Student: The target is a DUF1987 domain-containing protein from Bacteroidota.

Target sequence: MDIIILKETYDTPKVVLDKDKGIFEISGRSYPEDTAEFYIPILGWITEYVENANENTKFVFKMDYFNSSSYKPFLDILLKLSKLSAAGGNVQVEWYYKEGDWNVKEAGEEFAEIVDLSFTYKTFE

Starting minibinder: QTVRSIIDDFEQAARLFGFDELDDAFAEEVRDLRRNGLRDARGAERRFERAADDEGIPRDDPDYRLIIILLRRNLDDFERALRREAR

Here is the predicted structure of the unmutated complex.
């Protein structure tokens, strides 16, 4: 399965999706000019991944910032992972937030109320 | 972030969810807040829930649940922006 490696820019996150190494990470800032265009290949990758997933999946969100339009693709990612978990896969979400950034932490808690996945909250910096 | 920018961000997000009726309801709540000052967020949420009912969106739909969260966050941001502009 091909890997995705996208470098962080000012308004788009770093993305690393590597099945063989077991690395699943979105980090940095998400404020894309065209949100659907940016996330389509990422969502497509995850759709394929969940059809033949690793035994264990640890998906990492480590965001400095994300805008309102980024919530929909984040939810879509999490819903796909929730289906994997419901089918018997071992899925964990690690949700990082900067020390003191309660807005990002609360967003993770809000997602966790919607999706049936185990979230672990961690600080950074 | 300006009042207009906050409205635009929420409208873009709502279009990604495909709930055009909810976008109209949000715009109405923002206009009412601007005219009448701070309103009970619970009241705004109830009116938005009614718009969703009228469009036939079930309350347990994950997209609906998330857009209600975004409504609350954007109303809070909008309220803060209005207070800054009034100074």
């Amino acid at each position: 399965m091909d890997i995705i490696i996208l470098k962080e820019t000012y308004d788009t996150p770093k993305v690393v999706l590597d099945k063989d190494k077991g690395i699943f990470e979105i980090s940095g800032r998400s404020y894309p000019e065209d949100t659907a265009e940016f996330y389509i290949p990422i969502l497509g990758w995850i759709t394929e991944y969940v059809e033949n997933a690793n035994e264990n999946t640890k998906f990492v969100f480590k965001m400095d910032y994300f805008n309102s339009s980024s919530y929909k693709p984040f939810l879509d990612i999490l819903l796909k992972l929730s289906k994997l978990s419901a089918a018997g896969g071992n899925v964990q979400v690690e949700w990082y937030y900067k020390e003191g950034d309660w807005n990002v932490k609360e967003a993770g808690e809000e997602f966790a109320e919607i999706v049936d996945l185990s979230f672990t909250y961690k600080t950074f910096e | 972030q300006t009042v207009r920018s906050i409205i635009d961000d929420f409208e873009q997000a709502a279009r990604l969810f495909g709930f055009d009726e909810l976008d109209d309801a949000f715009a109405e709540e923002v206009r009412d807040l601007r005219r009448n000052g701070l309103r009970d967020a619970r009241g705004a949420e109830r009116r938005f829930e009614r718009a969703a009912d009228d469009e036939g969106i079930p309350r347990d739909d994950p997209d609906y649940r998330l857009i209600i969260i975004l409504l609350r966050r954007n109303l809070d941001d909008f309220e803060r922006a209005l207070r800054r502009e009034a100074r």

All structures and binding effects here are predicted by computation rather than measured in a laboratory.

What happens when the binder takes F17L, D63L, R65L and L66F together?

Tutor: The combination is predicted to be severely damaging, with no reliable bound arrangement. In the parent, the best design so far, Asp63 forms a salt bridge with target Lys72, which Phe17 also touches. Binder Arg65 hydrogen-bonds to the backbone of target Glu113, and Leu66 sits among target Tyr71, Leu75, Phe111 and Ile114. Losing the charge pair and reshaping the packing could both matter.

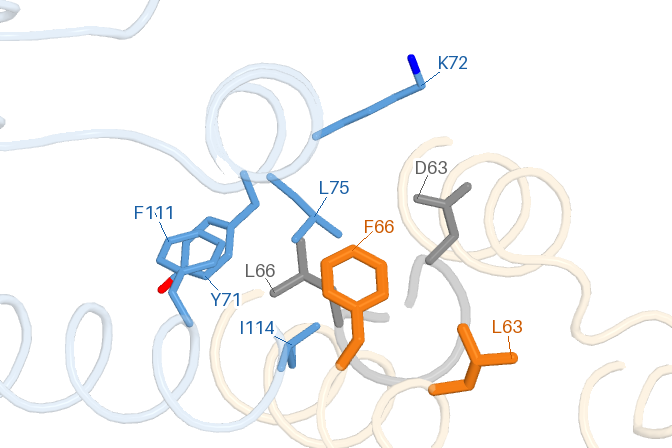
L66F and D63L near target Tyr71, Lys72 and Phe111, with old side chains gray, new ones orange and target residues blue. Throughout, dashed lines are the polar contacts of just the one model drawn; only those that persist from model to model count as bonds in the text.

Student: What about A13H, in helix 1?

Tutor: That change is predicted to be damaging. Histidine keeps alanine's contact with target Ser68 and adds a hydrogen bond to it, but binder Leu16 loses target Thr35 and binder Leu70 loses Ser68. The larger ring may push its neighbors away from the surface.

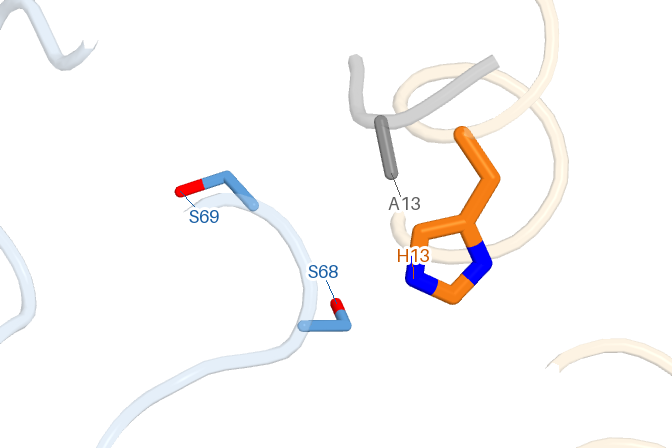
A13H beside target Ser68 and Ser69.

Student: And P62A, in helix 4?

Tutor: It is predicted to be tolerated, with essentially no difference, so the parent stays. Alanine rests against target Leu79 as proline does, suggesting that this contact does not need the proline ring.

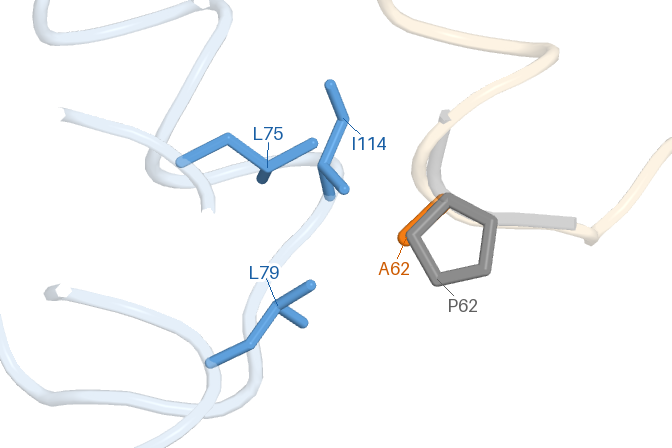
P62A with target Leu75, Leu79 and Ile114.

Student: How does a variant with L16V, F17V, L70P and R73M fare?

Tutor: These changes are predicted to be very damaging, and the binder cannot be placed with confidence. The valines shorten two side chains that meet target Lys72, while methionine cannot keep Arg73's salt bridge to target Glu110. Proline may also distort helix 4 where Leu70 lies against target Ser68 and Tyr71.

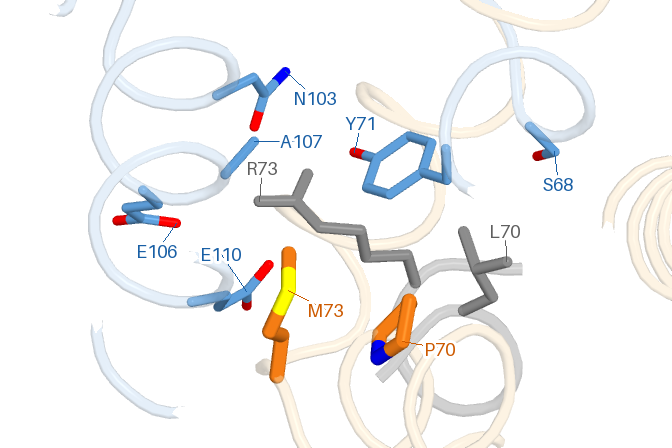
R73M and L70P, overlaid on the parent's pose, near target Ser68, Tyr71 and Glu110.

Student: What does L70F do alone?

Tutor: Even alone, it is predicted to be strongly damaging, leaving no convincing complex. Phenylalanine is hydrophobic like leucine, so the likely problem is shape: a broad, rigid ring may not fit beside target Ser68 and Tyr71.

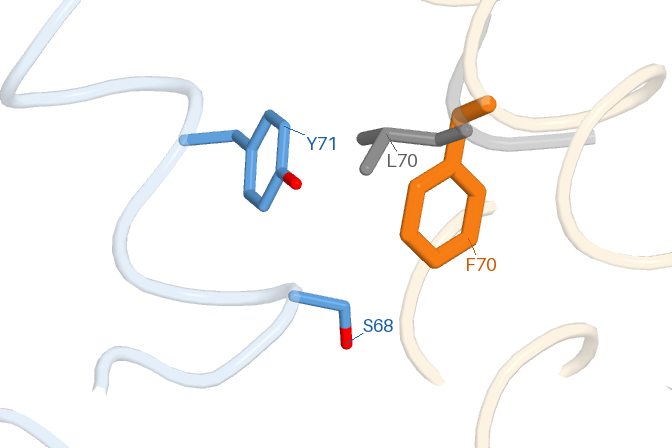
L70F beside target Ser68 and Tyr71.

Student: Suppose the changes are Q12Y, L66K, I69T and R73M.

Tutor: That set is predicted to be severely damaging, and its placement is uncertain. Lysine brings a charge to the hydrophobic patch that binder Leu66 covers, which is probably costly. The parent's Ile69 and Arg73 both engage target Glu110, and its Gln12 touches target Ser69, so the other changes may contribute too.

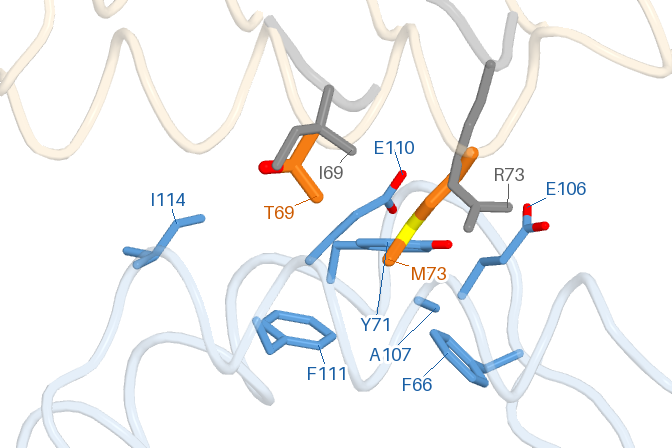
R73M and I69T, superimposed on the parent's pose, near target Tyr71, Ala107 and Glu110.

Student: What is the effect of P62F?

Tutor: Phenylalanine here is predicted to be highly damaging, with no dependable binding geometry. Since proline and alanine both fit against target Leu79, the position seems to have room only for something small.

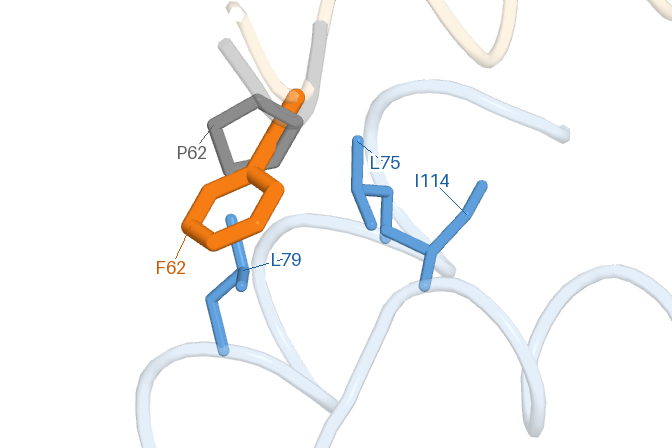
P62F with target Leu75, Leu79 and Ile114.

Student: And L66M?

Tutor: This change is predicted to be advantageous, and the variant becomes the parent. Methionine keeps leucine's contacts with target Tyr71, Leu75, Phe111 and Ile114, and binder Phe17 now reaches Tyr71 as well. A flexible, unbranched side chain may adapt better to this hydrophobic patch and let its neighbors settle.

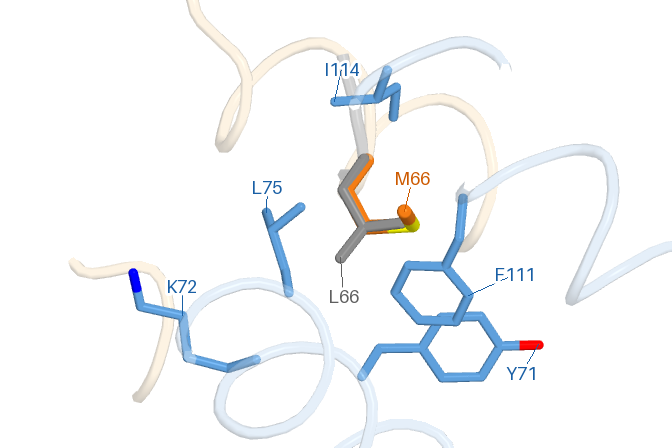
L66M among target Tyr71, Leu75, Phe111 and Ile114.

Student: What comes of Q12R, R65A, M66L and L70I?

Tutor: Together they are predicted to be very damaging. Binder Arg12 only grazes target Ser69, Ala65 loses the hydrogen bond to target Glu113, and Ile70 keeps target Tyr71 but loses Ser68. With leucine back at 66, binder Phe17 also leaves Tyr71. Several modest losses probably add up.

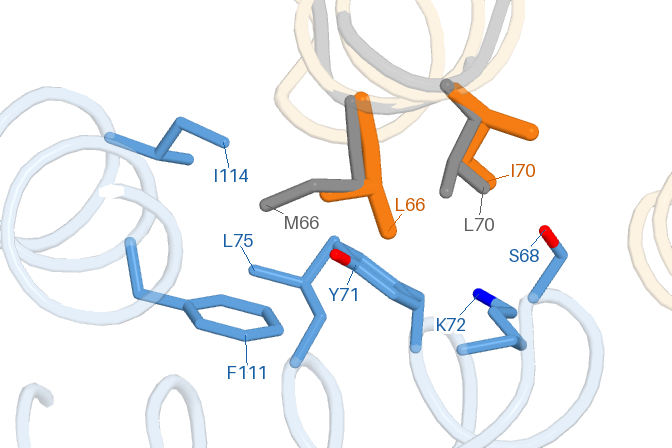
M66L and L70I near target Ser68, Tyr71, Leu75 and Phe111.

Student: How about D63E, R65E, I69P and R73P?

Tutor: The variant is predicted to be severely damaging to binding, and no trustworthy complex emerges. Prolines lack the backbone hydrogen that helical bonding needs, so they probably disrupt helix 4 where it meets target Glu110. R65E also puts a negative charge near target Glu113.

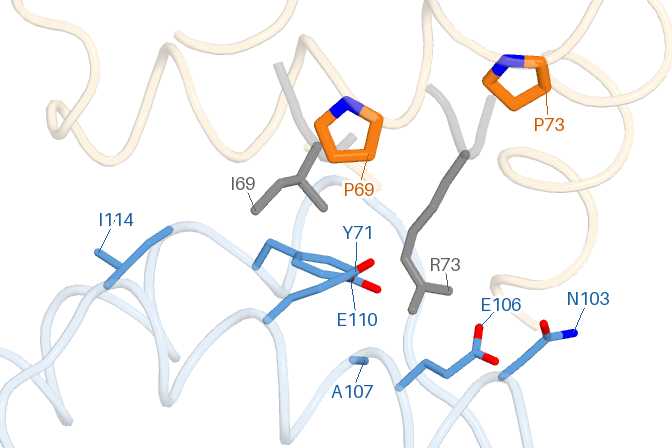
R73P and I69P, laid over the parent's pose, near target Asn103, Glu110 and Ile114.

Student: What about G43D, M66L, L70V and R73H?

Tutor: These are predicted to be strongly damaging, although binder Gln12 gains a hydrogen bond to the backbone of target Thr35. Binder Val70 loses target Ser68, and Met66 reverts to the less favored leucine. His73 hydrogen-bonds to target Glu110, replacing arginine's salt bridge there and its bond to the backbone of target Asn103. Position 43, in helix 3, has no lasting target contact either way. The effects cannot be separated here.

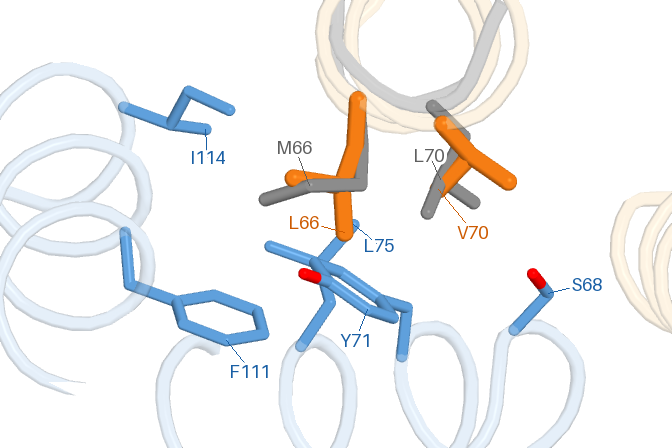
M66L and L70V near target Ser68, Tyr71, Leu75 and Phe111.

Student: What does M66W do?

Tutor: Tryptophan is predicted to be highly damaging. It keeps methionine's partners and adds target Glu110, while binder Asp9 and Gln12 gain hydrogen bonds to target Asn67 and Thr35. However, binder Pro62 leaves target Leu79, and Asp63 loses its salt bridge to target Lys72. The bulky ring seems to shift the binder at a cost the new contacts do not repay.

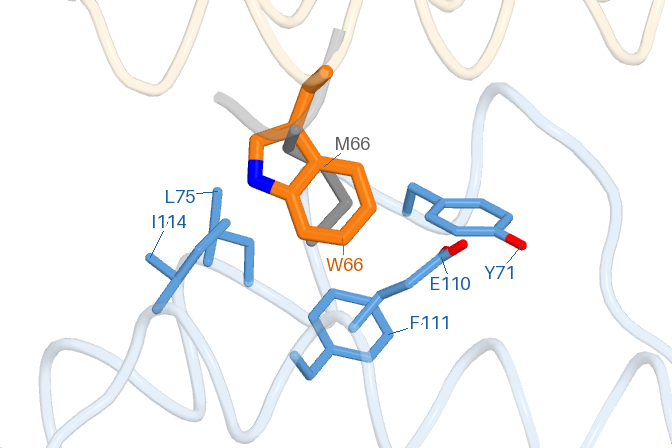
M66W among target Tyr71, Leu75, Glu110, Phe111 and Ile114.

Student: And D9S, L16I, R65L and R73Q?

Tutor: This group is predicted to be very damaging, with no well-defined bound position. It removes the arginines that bond to target Glu113, Asn103 and Glu110, which may matter on such an acidic surface. It also alters the branching of binder Leu16, which lies against target Thr35, Ser69 and Lys72. The parent's Asp9 only brushes the target.

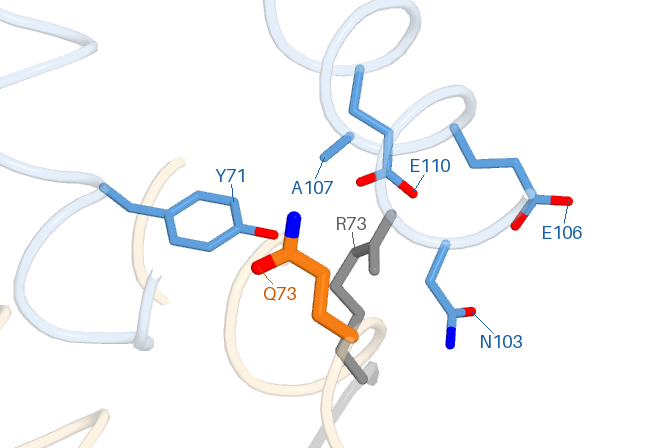
R73Q, overlaid on the parent's pose, near target Asn103, Glu106 and Glu110.

Student: How does I69N fare?

Tutor: This single change is predicted to be severely damaging, and the binder has no reliable placement. Its Ile69 normally leans on target Glu110. Glutamate has a nonpolar stretch beneath its charged tip, which isoleucine probably covers better than polar asparagine can.

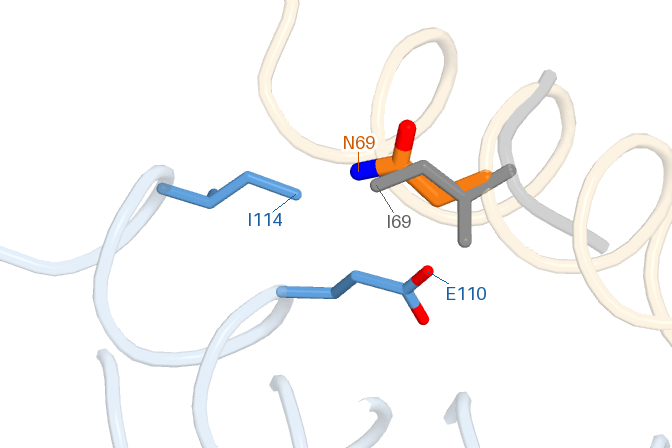
I69N, superimposed on the parent's pose, beside target Glu110 and Ile114.

Student: What if E49R, P62A, M66A and I69V come together?

Tutor: They are predicted to be strongly damaging, giving no convincing complex. P62A alone is tolerated in the starting design, and binder Glu49 has no stable target contact. Suspicion therefore falls on Ala66 and Val69, which offer less surface to the target's hydrophobic patch and Glu110, though neither change is isolated.

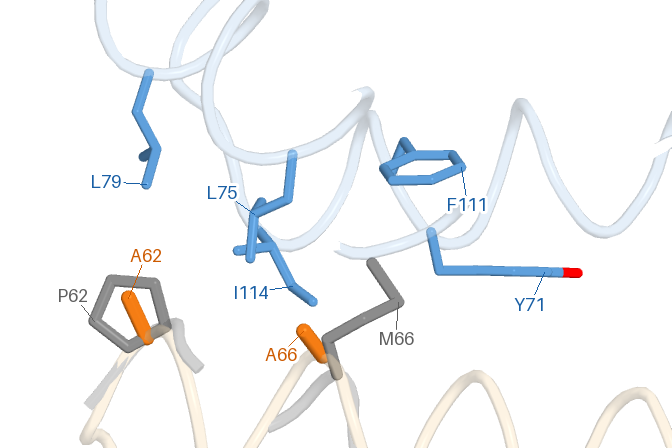
M66A and P62A, laid over the parent's pose, near target Tyr71, Leu75, Leu79 and Phe111.

Student: What about Q12E, L33I, R73H and N74A?

Tutor: The combination is predicted to be advantageous, and all four changes pass into the new parent. Binder Glu12 only skims target Ser69, Ala74 loses asparagine's hydrogen bond to target Ser68, and position 33, in helix 2, has no consistent target contact before or after. His73 trades arginine's links to target Asn103 and Glu110 for a hydrogen bond to Glu110. These contacts do not explain the gain, and no one change can take the credit.

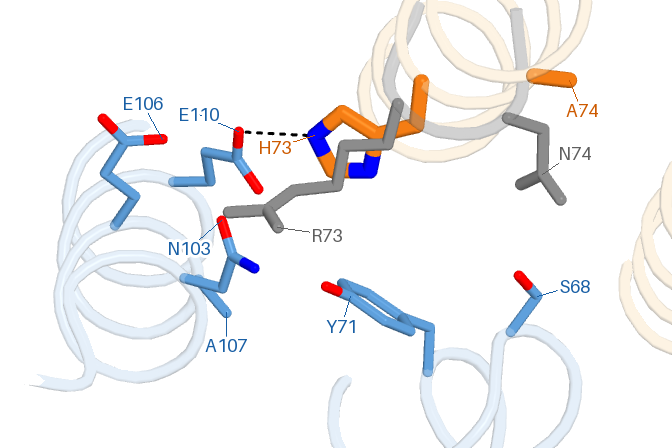
R73H and N74A near target Ser68, Asn103 and Glu110.

Student: How do L16E, R65W, I69L and L70Y turn out?

Tutor: They are predicted to be highly damaging, leaving the binding geometry unresolved. Tyr70 puts a ring beside target Ser68 and Tyr71, recalling L70F. Glu16 brings charge to a spot where leucine packs, Trp65 replaces the arginine bonded to target Glu113, and Leu69 reshapes the side chain facing target Glu110. Any of these could contribute.

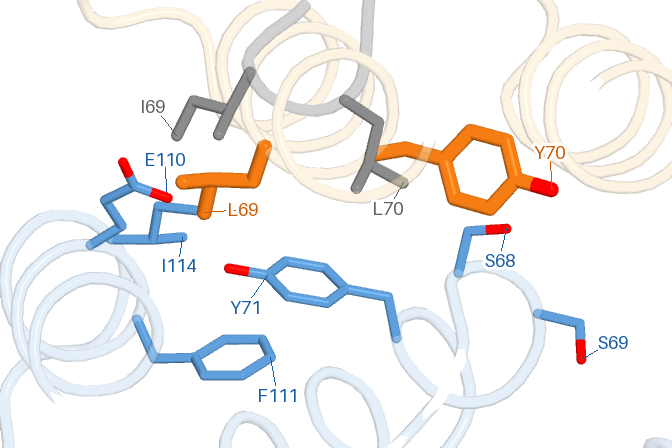
I69L and L70Y near target Ser68, Tyr71 and Glu110.

Student: And D9H, F17Q, P62W and R65M?

Tutor: This set is predicted to be very damaging, with no dependable bound arrangement. Trp62 may crowd target Leu79, as phenylalanine seems to. The binder also gives up Phe17's ring against target Tyr71 and Lys72, and Arg65's bond to target Glu113. Its Asp9 has only glancing contacts to lose.

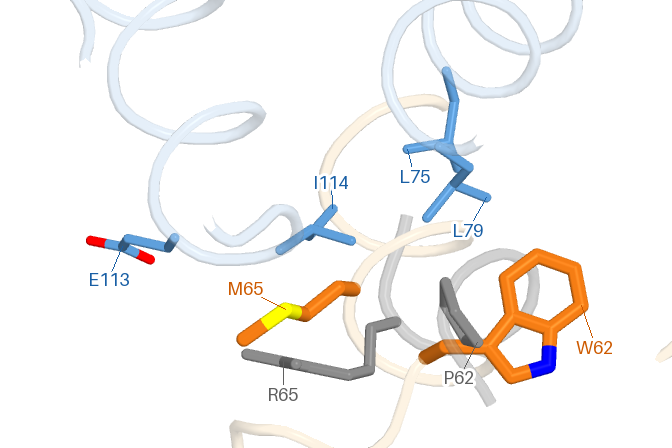
P62W and R65M near target Leu75, Leu79, Glu113 and Ile114.

Student: Which design is best overall?

Tutor: The one carrying Q12E, L33I, L66M, R73H and N74A. Together these are predicted to be strongly advantageous over the start, with a confidently modelled interface.

Its sequence: QTVRSIIDDFEEAARLFGFDELDDAFAEEVRDIRRNGLRDARGAERRFERAADDEGIPRDDPDYRMIIILLRHALDDFERALRREAR

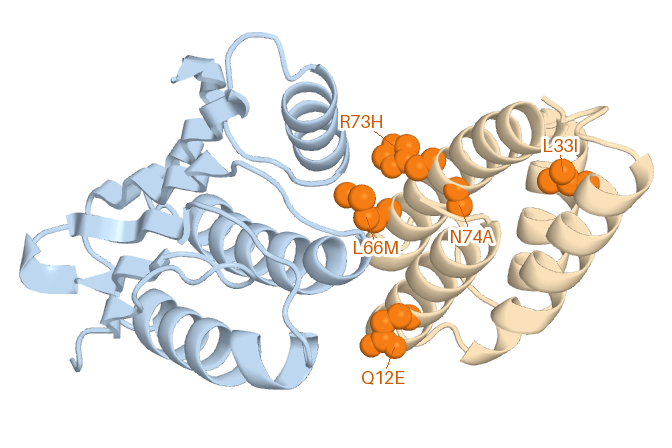
The whole final complex, with the target pale blue, the binder pale orange and side chains that differ from the start as orange spheres.

Student: So what does this target want from a binder?

Tutor: The predictions favor an intact helix 4 with closely fitted nonpolar side chains. At binder position 66, facing target Tyr71, Leu75, Phe111 and Ile114, methionine does better than leucine and far better than tryptophan. Position 62 suits a small residue, proline or alanine, against target Leu79. Isoleucine is favored at 69 against target Glu110, and leucine at 70 against target Ser68 and Tyr71. In helix 1, alanine at 13 is preferred to histidine.

Other preferences are less certain because those positions change only in groups. Binder Leu16 and Phe17 supply nonpolar packing around target Lys72, Asp63 pairs with that lysine's charge, Arg65 bonds to the backbone of target Glu113, and His73 bonds to target Glu110.

The predictions argue against aromatic rings at 62 and 70, polar asparagine at 69 and, probably, prolines in the middle of helix 4 or a charged or tiny residue at 66. They also disfavor extra hydrogen bonds that come at the expense of existing packing.